# Minibinder designs against bacterial cytidine deaminase

The target is a bacterial cytidine deaminase.

Target sequence: MTDRELIARAAAARERAYAPYSGFSVGAALLTENGNVYEGVNVENASYPVGICAERAAIAAAVSCGERHFAALAVIADSPGVCVPCGMCRQMLVEFPLRRILLANTAGTVRVMTPAELLPCAFGAEALPGKGGQR

Starting binder sequence: MSLLVKIVLALIKIIRPILRALRKYVKEKGDKEALQFANAYLEELDMIEEHAKANPNNKEEQRQYLLILGDIMAQVEDIIEDEEAKAAAQ

Structure prediction before any mutation:
């Protein structure tokens, strides 16, 4: 599974997002250490705290299939830059660590981050302005 | 400095010129997708180098960096194979 292929899986999954309130669709694809891929999409709710982000949906799918060891997570959205995972997704990385996070947008921009980089960004640099959606 | 950190840093010194050469080649070919990945991997190397130096005693992190460097080289090989296939088809 190449990075290009994993991002493509996330992009295909994104078409199935449920985002009627924001219109901000996010797709995710989680590669496990066993080589399996689990997809996730954001699922919004009129009560925003009830919504589930694409990243957590993918992790939940993998764990529900008995997997615990992850290698990479791809996330794609239609945004000017890459879409950084929300705070709840970063907290999931404490529980289910993985080594590489592939962040992409539909315009072809790509960035690769480690979980350590996301934790500082969550607290300092990535004030989540203008992301939209239930992230 | 531990052996793991020395190996991580030595691998980065080898991989960075390879990625720079790949970036130049794909840019000259006008392959915009490959260029985005090449830039992303160069940034990834910079962050790994910074973190490896900052946390030299965290053996688990250094092992993860070795795995990430392997992942990067696998992606470089894939890009090279794609570019060679495109060139052969011309």
């Amino acid at each position: 599974m190449t990075d290009r292929e994993l991002i493509a899986r996330a992009a295909a999954a994104r078409e199935r997002a449920y985002a009627p309130y924001s219109g901000f669709s996010v797709g995710a694809a989680l590669l496990t250490e066993n080589g399996n891929v689990y997809e996730g999409v954001n699922v919004e709710n009129a009560s925003y705290p009830v919504g589930i982000c694409a990243e957590r949906a993918a992790i939940a799918a993998a764990v529900s299939c008995g997997e615990r060891h992850f290698a990479a997570l791809a996330v794609i959205a239609d945004s000017p830059g890459v879409c950084v995972p929300c705070g709840m997704c970063r907290q999931m990385l404490v529980e289910f660590p993985l080594r590489r996070i592939l962040l992409a947008n539909t315009a072809g921009t790509v960035r690769v981050m480690t979980p350590a980089e996301l934790l500082p960004c969550a607290f300092g640099a990535e004030a989540l302005p203008g992301k939209g959606g239930q992230r | 400095m531990s052996l793991l950190v020395k190996i991580v840093l030595a691998l980065i010194k080898i991989i960075r010129p390879i990625l720079r050469a790949l970036r130049k080649y794909v840019k000259e070919k006008g392959d915009k997708e490959a260029l985005q990945f090449a830039n992303a991997y160069l940034e990834e190397l910079d962050m790994i180098e910074e973190h490896a130096k900052a946390n030299p005693n965290n053996k688990e992190e250094q092992r993860q960096y070795l795995l990430i460097l392997g992942d990067i080289m696998a992606q470089v090989e894939d890009i090279i194979e794609d570019e060679e296939a495109k060139a052969a088809a011309q």

All structures and changes in binding described here are computational predictions, and none has been confirmed by measurement.

## 1. Positions 37 and 51

Two mutations change the binder's second helix: phenylalanine 37 to lysine and histidine 51 to tryptophan. Phe37 lies against the target's Asp3, Arg4, Ile7 and Val110, while His51 touches its Glu117. The pair is predicted to be very harmful, and no reliable pose emerges. Lysine probably suits the partly hydrophobic patch beside Arg4 poorly, although the bulky tryptophan may also contribute.

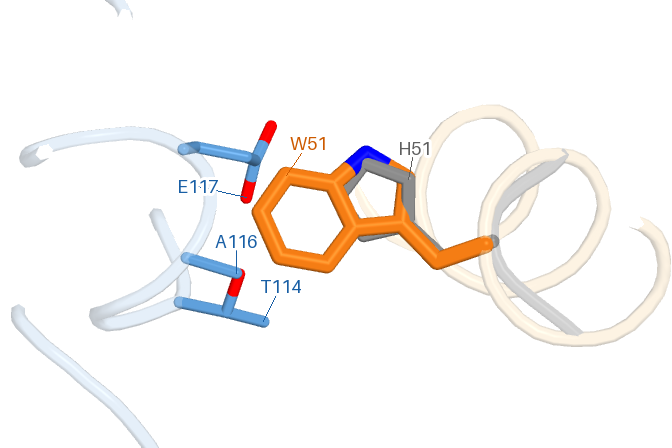
Histidine 51 to tryptophan, overlaid on the incumbent's pose near target Thr114, Ala116 and Glu117, with the old side chain gray, the new one orange and target residues blue. Throughout, dashed lines are the polar contacts of just the one model drawn; some don't hold up in repeat predictions, and the text doesn't count them.

## 2. Positions 47 and 51

This design changes methionine 47 to arginine and histidine 51 to arginine, both at sites touching target Glu117. It ranks lower than the incumbent. Arg47 forms a salt bridge with Glu117 but approaches the target's positive Arg111, and Arg51 merely rests against Glu117. The salt bridge to target Arg100 passes from binder Glu44 to Asp71. Clustered positive charge may be unsettling the interface.

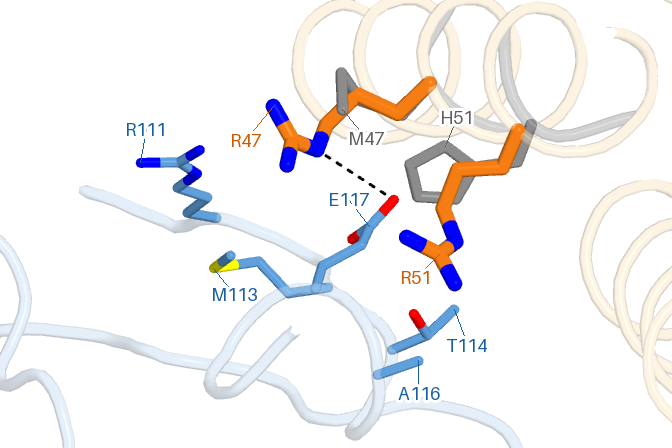
Arginines replacing Met47 and His51, with target Arg111, Met113, Thr114, Ala116 and Glu117.

## 3. Positions 33 and 36

The second helix receives glutamate 33 to aspartate and glutamine 36 to histidine. The original residues touch target Arg4 and Gly108, respectively. A much weaker binder is expected, with no dependable placement on the target. The modest contacts at stake do not explain so large an effect.

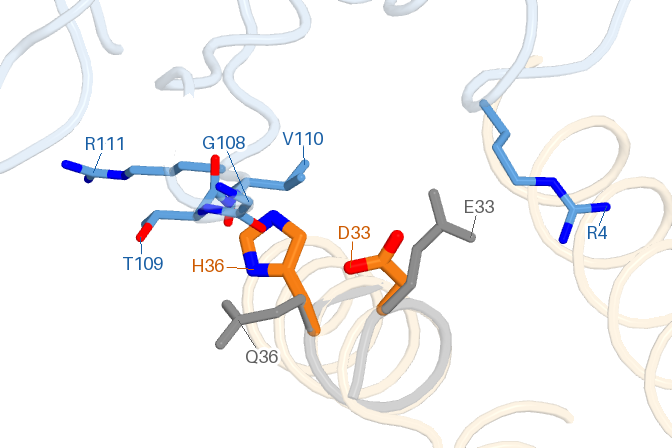
Glutamate 33 to aspartate and glutamine 36 to histidine, overlaid on the incumbent's pose near target Arg4, Gly108 and Val110.

## 4. Positions 67 and 71

In the third helix, the mutations are leucine 67 to phenylalanine and aspartate 71 to serine. Leu67 leans on target Arg99, while Asp71 forms a salt bridge with that arginine and touches Arg100. The design is predicted to bind far worse. Phe67 retains the Arg99 contact, but Ser71 only grazes Arg100. Removing an acid beside these arginines is the likelier cause.

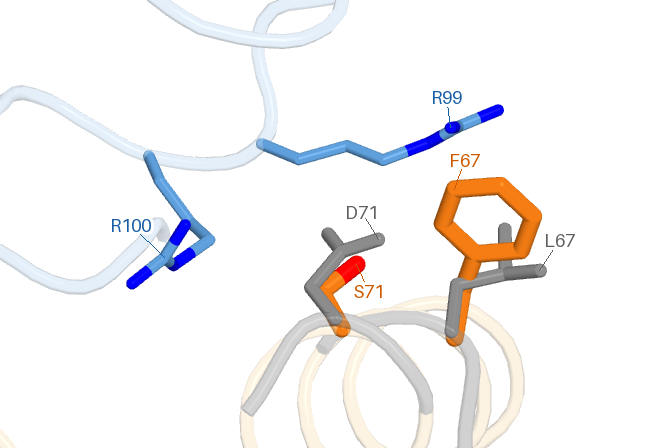
Aspartate 71 to serine and leucine 67 to phenylalanine, with target Arg99 and Arg100.

## 5. Positions 37 and 41

Here the mutations are phenylalanine 37 to leucine and tyrosine 41 to arginine. Phe37 covers the target patch around Ile7 and Val110; Tyr41 hydrogen-bonds to target Asp3 and contacts Val112. The design ranks far lower and has no credible pose. Leucine may cover too little surface, and arginine, despite complementing Asp3, would bring positive charge near target Arg100.

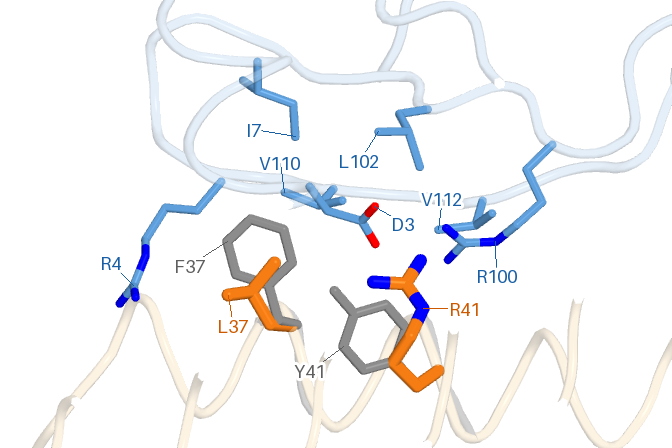
Phenylalanine 37 to leucine and tyrosine 41 to arginine, overlaid on the incumbent's pose near target Asp3, Ile7, Arg100, Val110 and Val112.

## 6. Positions 33 and 44

Two acids become amides: glutamate 33 to glutamine and glutamate 44 to glutamine. Glu33 touches target Arg4, and Glu44 pairs with target Arg100 while lying against Val112. These mutations are predicted to be strongly harmful, leaving the pose uncertain. Glutamine preserves shape but cannot form a salt bridge, suggesting that negative charge matters on this face.

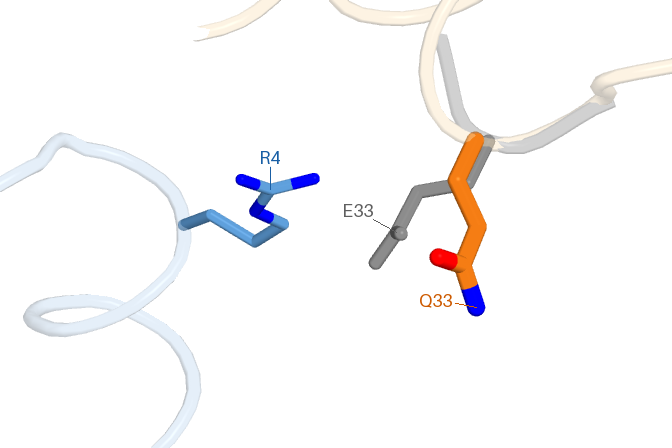
Glutamate 33 to glutamine, overlaid on the incumbent's pose beside target Arg4.

## 7. Positions 44 and 72

Glutamate 44 to aspartate shortens the partner of target Arg100, and isoleucine 72 to alanine trims a third-helix residue that only brushes the same arginine. Binding is predicted to be much worse, and the complex cannot be modelled reliably. Aspartate may fall short of Arg100, while alanine could loosen the binder's own packing.

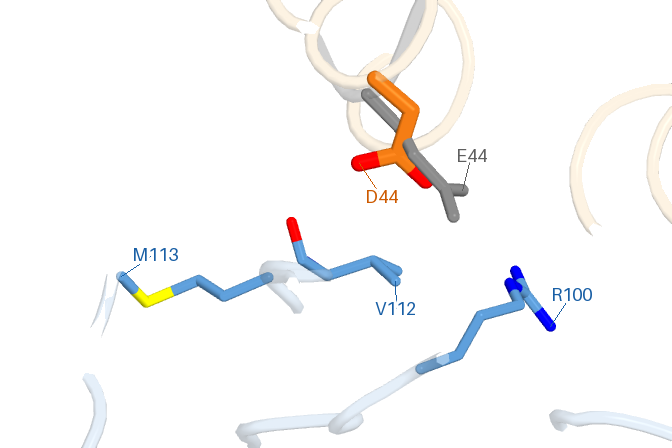
Glutamate 44 to aspartate, overlaid on the incumbent's pose near target Arg100, Val112 and Met113.

## 8. Positions 47 and 75

The design combines methionine 47 to arginine with glutamine 75 to asparagine. Met47 touches target Glu117; Gln75, in the third helix, contacts target Thr2 and Asp3 and hydrogen-bonds to the Asp3 backbone. It is expected to be a stronger binder and becomes the incumbent, carrying both mutations forward.

Arg47 forms a salt bridge with Glu117 and a hydrogen bond to the target's Val112 backbone, despite the nearby Arg111. Asn75 keeps the Asp3 backbone bond and adds one to its side chain. Binder His51 now hydrogen-bonds to Glu117, although Glu33 slips away from target Arg4. The added polar bonds plausibly explain the gain, but neither mutation can be credited alone. Since design 2 also contains Arg47, the accompanying mutation appears to matter.

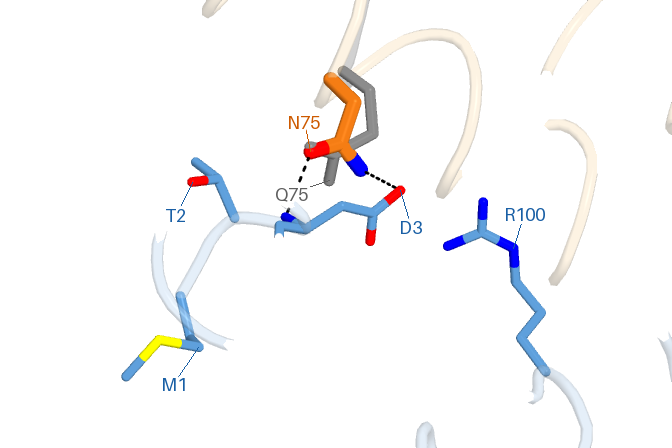
Glutamine 75 to asparagine, with target Met1, Thr2, Asp3 and Arg100.

## 9. Positions 51 and 75

The mutations are histidine 51 to tyrosine and asparagine 75 to tyrosine, replacing the hydrogen-bond partners of target Glu117 and Asp3, respectively. The design ranks far below the incumbent, without a trustworthy pose. Tyrosine can donate a hydrogen bond, but its hydroxyl probably overshoots partners that the shorter residues reach.

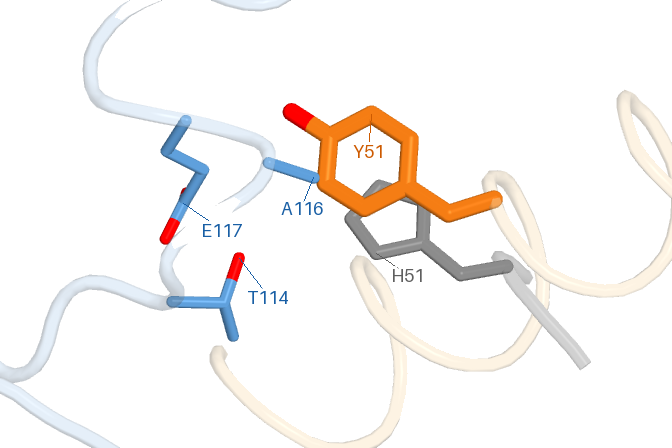
Histidine 51 to tyrosine, with target Thr114, Ala116 and Glu117.

## 10. Positions 33 and 44

Glutamate 33 to tyrosine alters a residue now only grazing target Arg4, while glutamate 44 to serine replaces the salt-bridge partner of target Arg100. A far weaker binder is expected, and no convincing pose is found. Serine has neither the charge nor the reach of Glu44, making it the more likely culprit.

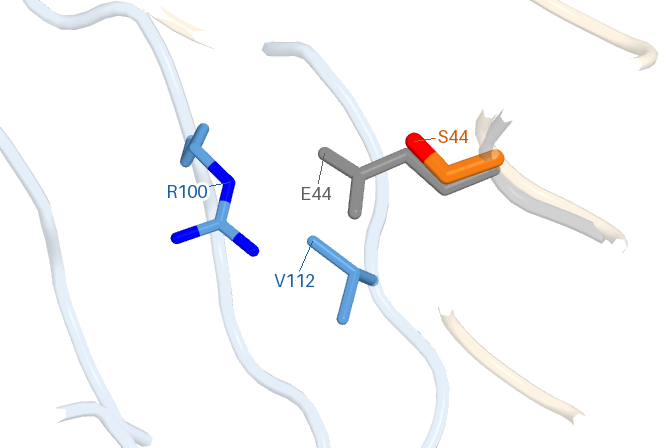
Glutamate 44 to serine, overlaid on the incumbent's pose near target Arg100 and Val112.

## 11. Positions 71 and 79

The third helix receives aspartate 71 to tryptophan and isoleucine 79 to glutamate. Asp71 pairs with target Arg99, whereas Ile79 scarcely meets target Arg4. The combination is predicted to be very harmful.

Trp71 hydrogen-bonds to target Asp3 and settles against the target's Leu31, Ala71, Ala72 and Arg100, while Glu79 forms a salt bridge with Arg4. However, the binder shifts, the Arg99 salt bridge disappears and binder His51 leaves target Glu117. The new contacts apparently fail to compensate for those displaced.

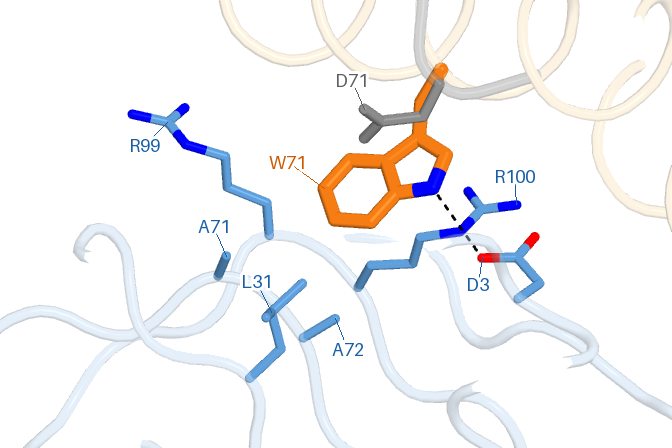
Aspartate 71 to tryptophan, with target Asp3, Leu31, Ala71, Ala72, Arg99 and Arg100.

## 12. Positions 33 and 71

Glutamate 33 to leucine replaces a marginal contact with target Arg4, and aspartate 71 to glutamate lengthens the acid facing target Arg99 and Arg100. The design is predicted to bind worse. Leu33 touches target Gly108, Glu71 preserves the Arg99 salt bridge, and binder Gln64 gains contact with Arg99. These contacts do not explain the decline; a more flexible acid or the charge lost at position 33 might.

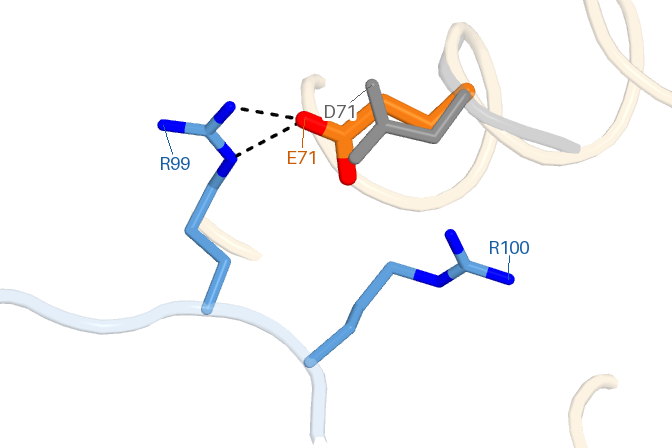
Aspartate 71 to glutamate, with target Arg99 and Arg100.

## 13. Positions 59 and 74

Lysine 59 to proline and alanine 74 to glutamate change third-helix residues that make no persistent contact with the target. The design ranks higher and becomes the incumbent, so both mutations are retained. Neither new residue steadily touches the target, so direct contacts offer no explanation. Proline may stabilize the start of the helix, and the more negative net charge may suit the target's arginines.

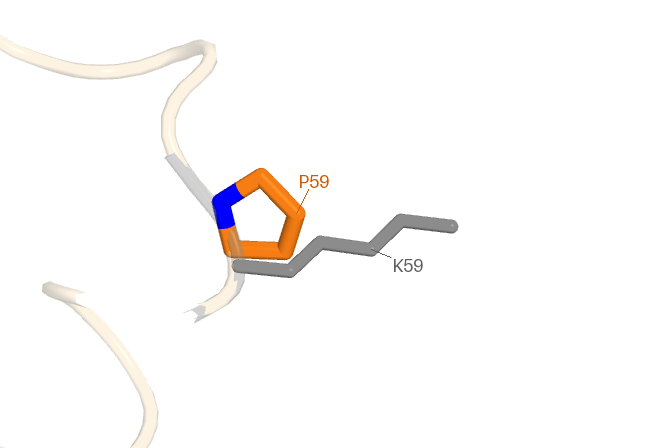
Lysine 59 to proline, with no target residue close enough to be drawn.

## 14. Positions 37 and 41

The mutations are phenylalanine 37 to valine and tyrosine 41 to phenylalanine. In the incumbent, Phe37 contacts target Arg4, Ile7 and Val110, and Tyr41 hydrogen-bonds to target Asp3. The design is expected to be a much weaker binder and lacks a reliable pose. Valine offers less hydrophobic surface and phenylalanine lacks the bonding hydroxyl, so either could be responsible.

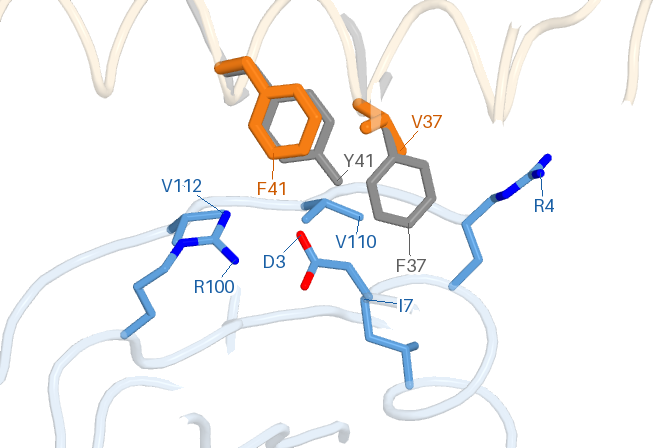
Phenylalanine 37 to valine and tyrosine 41 to phenylalanine, overlaid on the incumbent's pose near target Asp3, Arg4, Ile7 and Val110.

## 15. Positions 41 and 75

Tyrosine 41 to glutamine and asparagine 75 to glutamine replace the residues that hydrogen-bond to target Asp3. The pair is predicted to be severely harmful, with no dependable pose. Because Gln75 is accommodated in the starting design, suspicion falls mainly on the loss of the Tyr41 ring and hydroxyl.

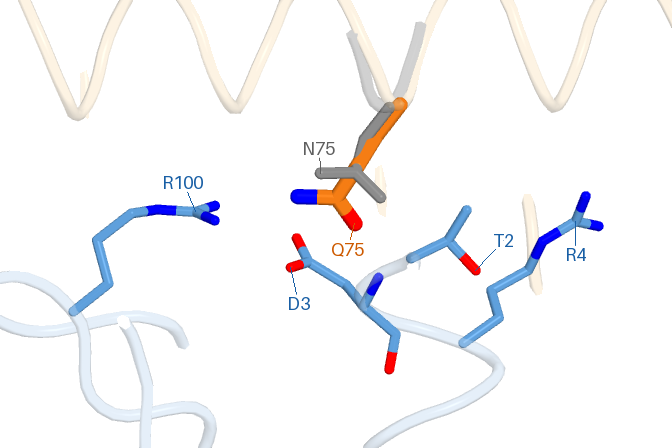
Asparagine 75 to glutamine, overlaid on the incumbent's pose near target Thr2, Asp3, Arg4 and Arg100.

## 16. Positions 37 and 44

This design pairs phenylalanine 37 to tyrosine, over target Ile7 and Val110, with glutamate 44 to isoleucine, at the salt bridge to target Arg100. It ranks far lower, and its placement is unresolved. Isoleucine cannot balance the arginine's charge, and the added hydroxyl may fit the hydrophobic patch badly.

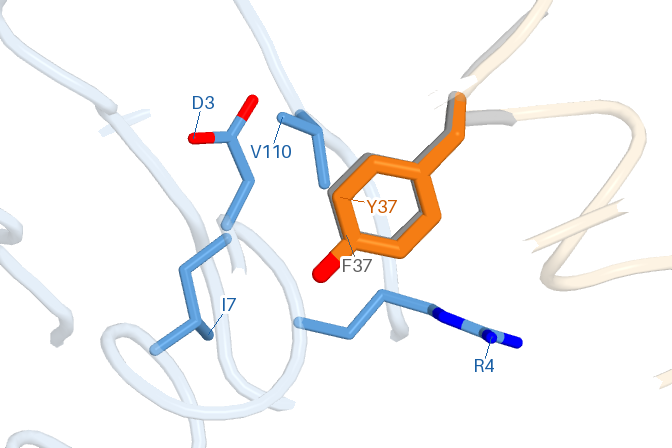
Phenylalanine 37 to tyrosine, overlaid on the incumbent's pose near target Asp3, Arg4, Ile7 and Val110.

## 17. Positions 44 and 64

The mutations are glutamate 44 to lysine and glutamine 64 to lysine. Glu44 pairs with target Arg100, while Gln64, in the third helix, skims target Arg99. Predicted binding is far worse, and no credible complex emerges. Both lysines would face arginines, so repulsion is a likely reason.

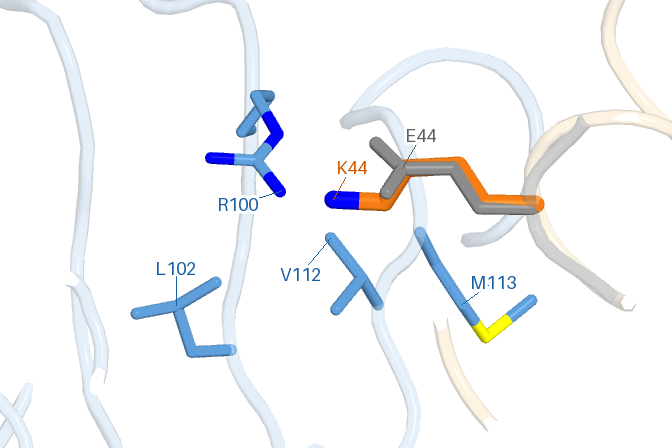
Glutamate 44 to lysine, overlaid on the incumbent's pose near target Arg100, Leu102, Val112 and Met113.

## 18. Positions 33 and 44

Glutamate 33 to proline changes a residue in faint contact with target Arg4, and glutamate 44 to aspartate shortens the acid engaging target Arg100 and Val112. A much weaker binder is expected.

Pro33 makes no lasting target contact, and Asp44 only brushes Arg100, Val112 and Thr114, without a salt bridge. Binder His51 gains contact with target Ala116 but loses its hydrogen bond to Glu117. Together with design 7, this suggests that position 44 needs length as well as charge, although proline may also disturb the helix.

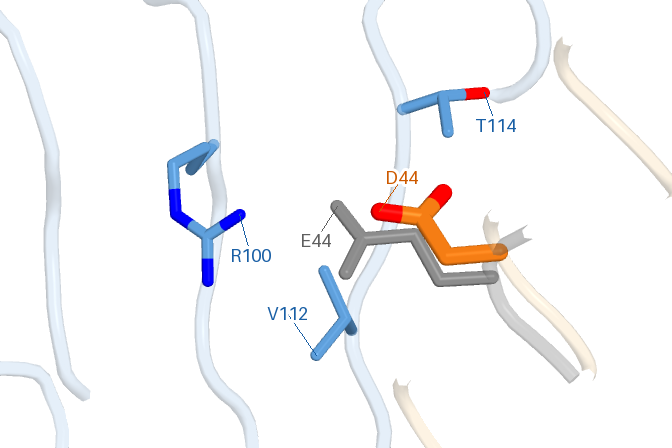
Glutamate 44 to aspartate, with target Arg100, Val112 and Thr114.

## The resulting binder

Design 13 is the best overall, ranking far higher than the start with a confidently predicted interface. It carries methionine 47 to arginine, lysine 59 to proline, alanine 74 to glutamate and glutamine 75 to asparagine.

Final binder sequence: MSLLVKIVLALIKIIRPILRALRKYVKEKGDKEALQFANAYLEELDRIEEHAKANPNNPEEQRQYLLILGDIMENVEDIIEDEEAKAAAQ

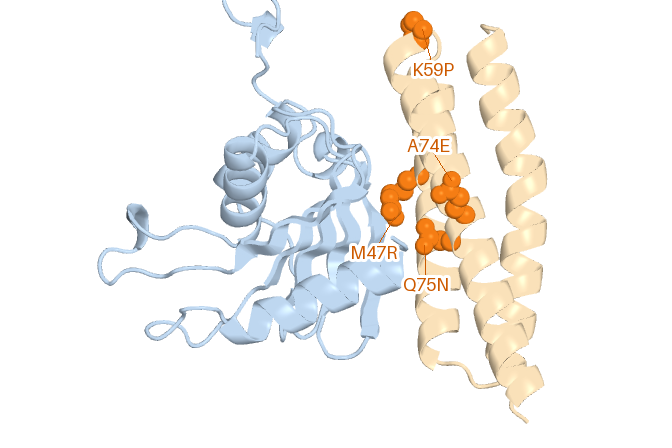
The final complex, with the target pale blue, the binder pale orange and side chains that differ from the start as orange spheres.

## What the predictions favor

The predictions favor a small hydrophobic center surrounded by well-placed polar groups. Binder Phe37 covers target Ile7 and Val110, with binder Ala40 alongside. Target Asp3 takes hydrogen bonds from a tyrosine at binder position 41 and a short amide at 75. Target Glu117 is served by arginine at 47 and histidine at 51.

The target's arginines call for acids. Binder Glu44 reaches Arg100, Asp71 pairs with Arg99, Glu43 with Arg111, and Asp78 and Asp82 with Arg4. Binder Leu67 and Ile68 add nonpolar contact against Arg99.

Because mutations come in pairs, individual preferences remain inferences. The predictions argue against replacing Phe37 or Tyr41 even conservatively, shortening, neutralizing or reversing Glu44, removing the acid at 71, and placing large residues at 51 or aromatic rings at 71 or 75.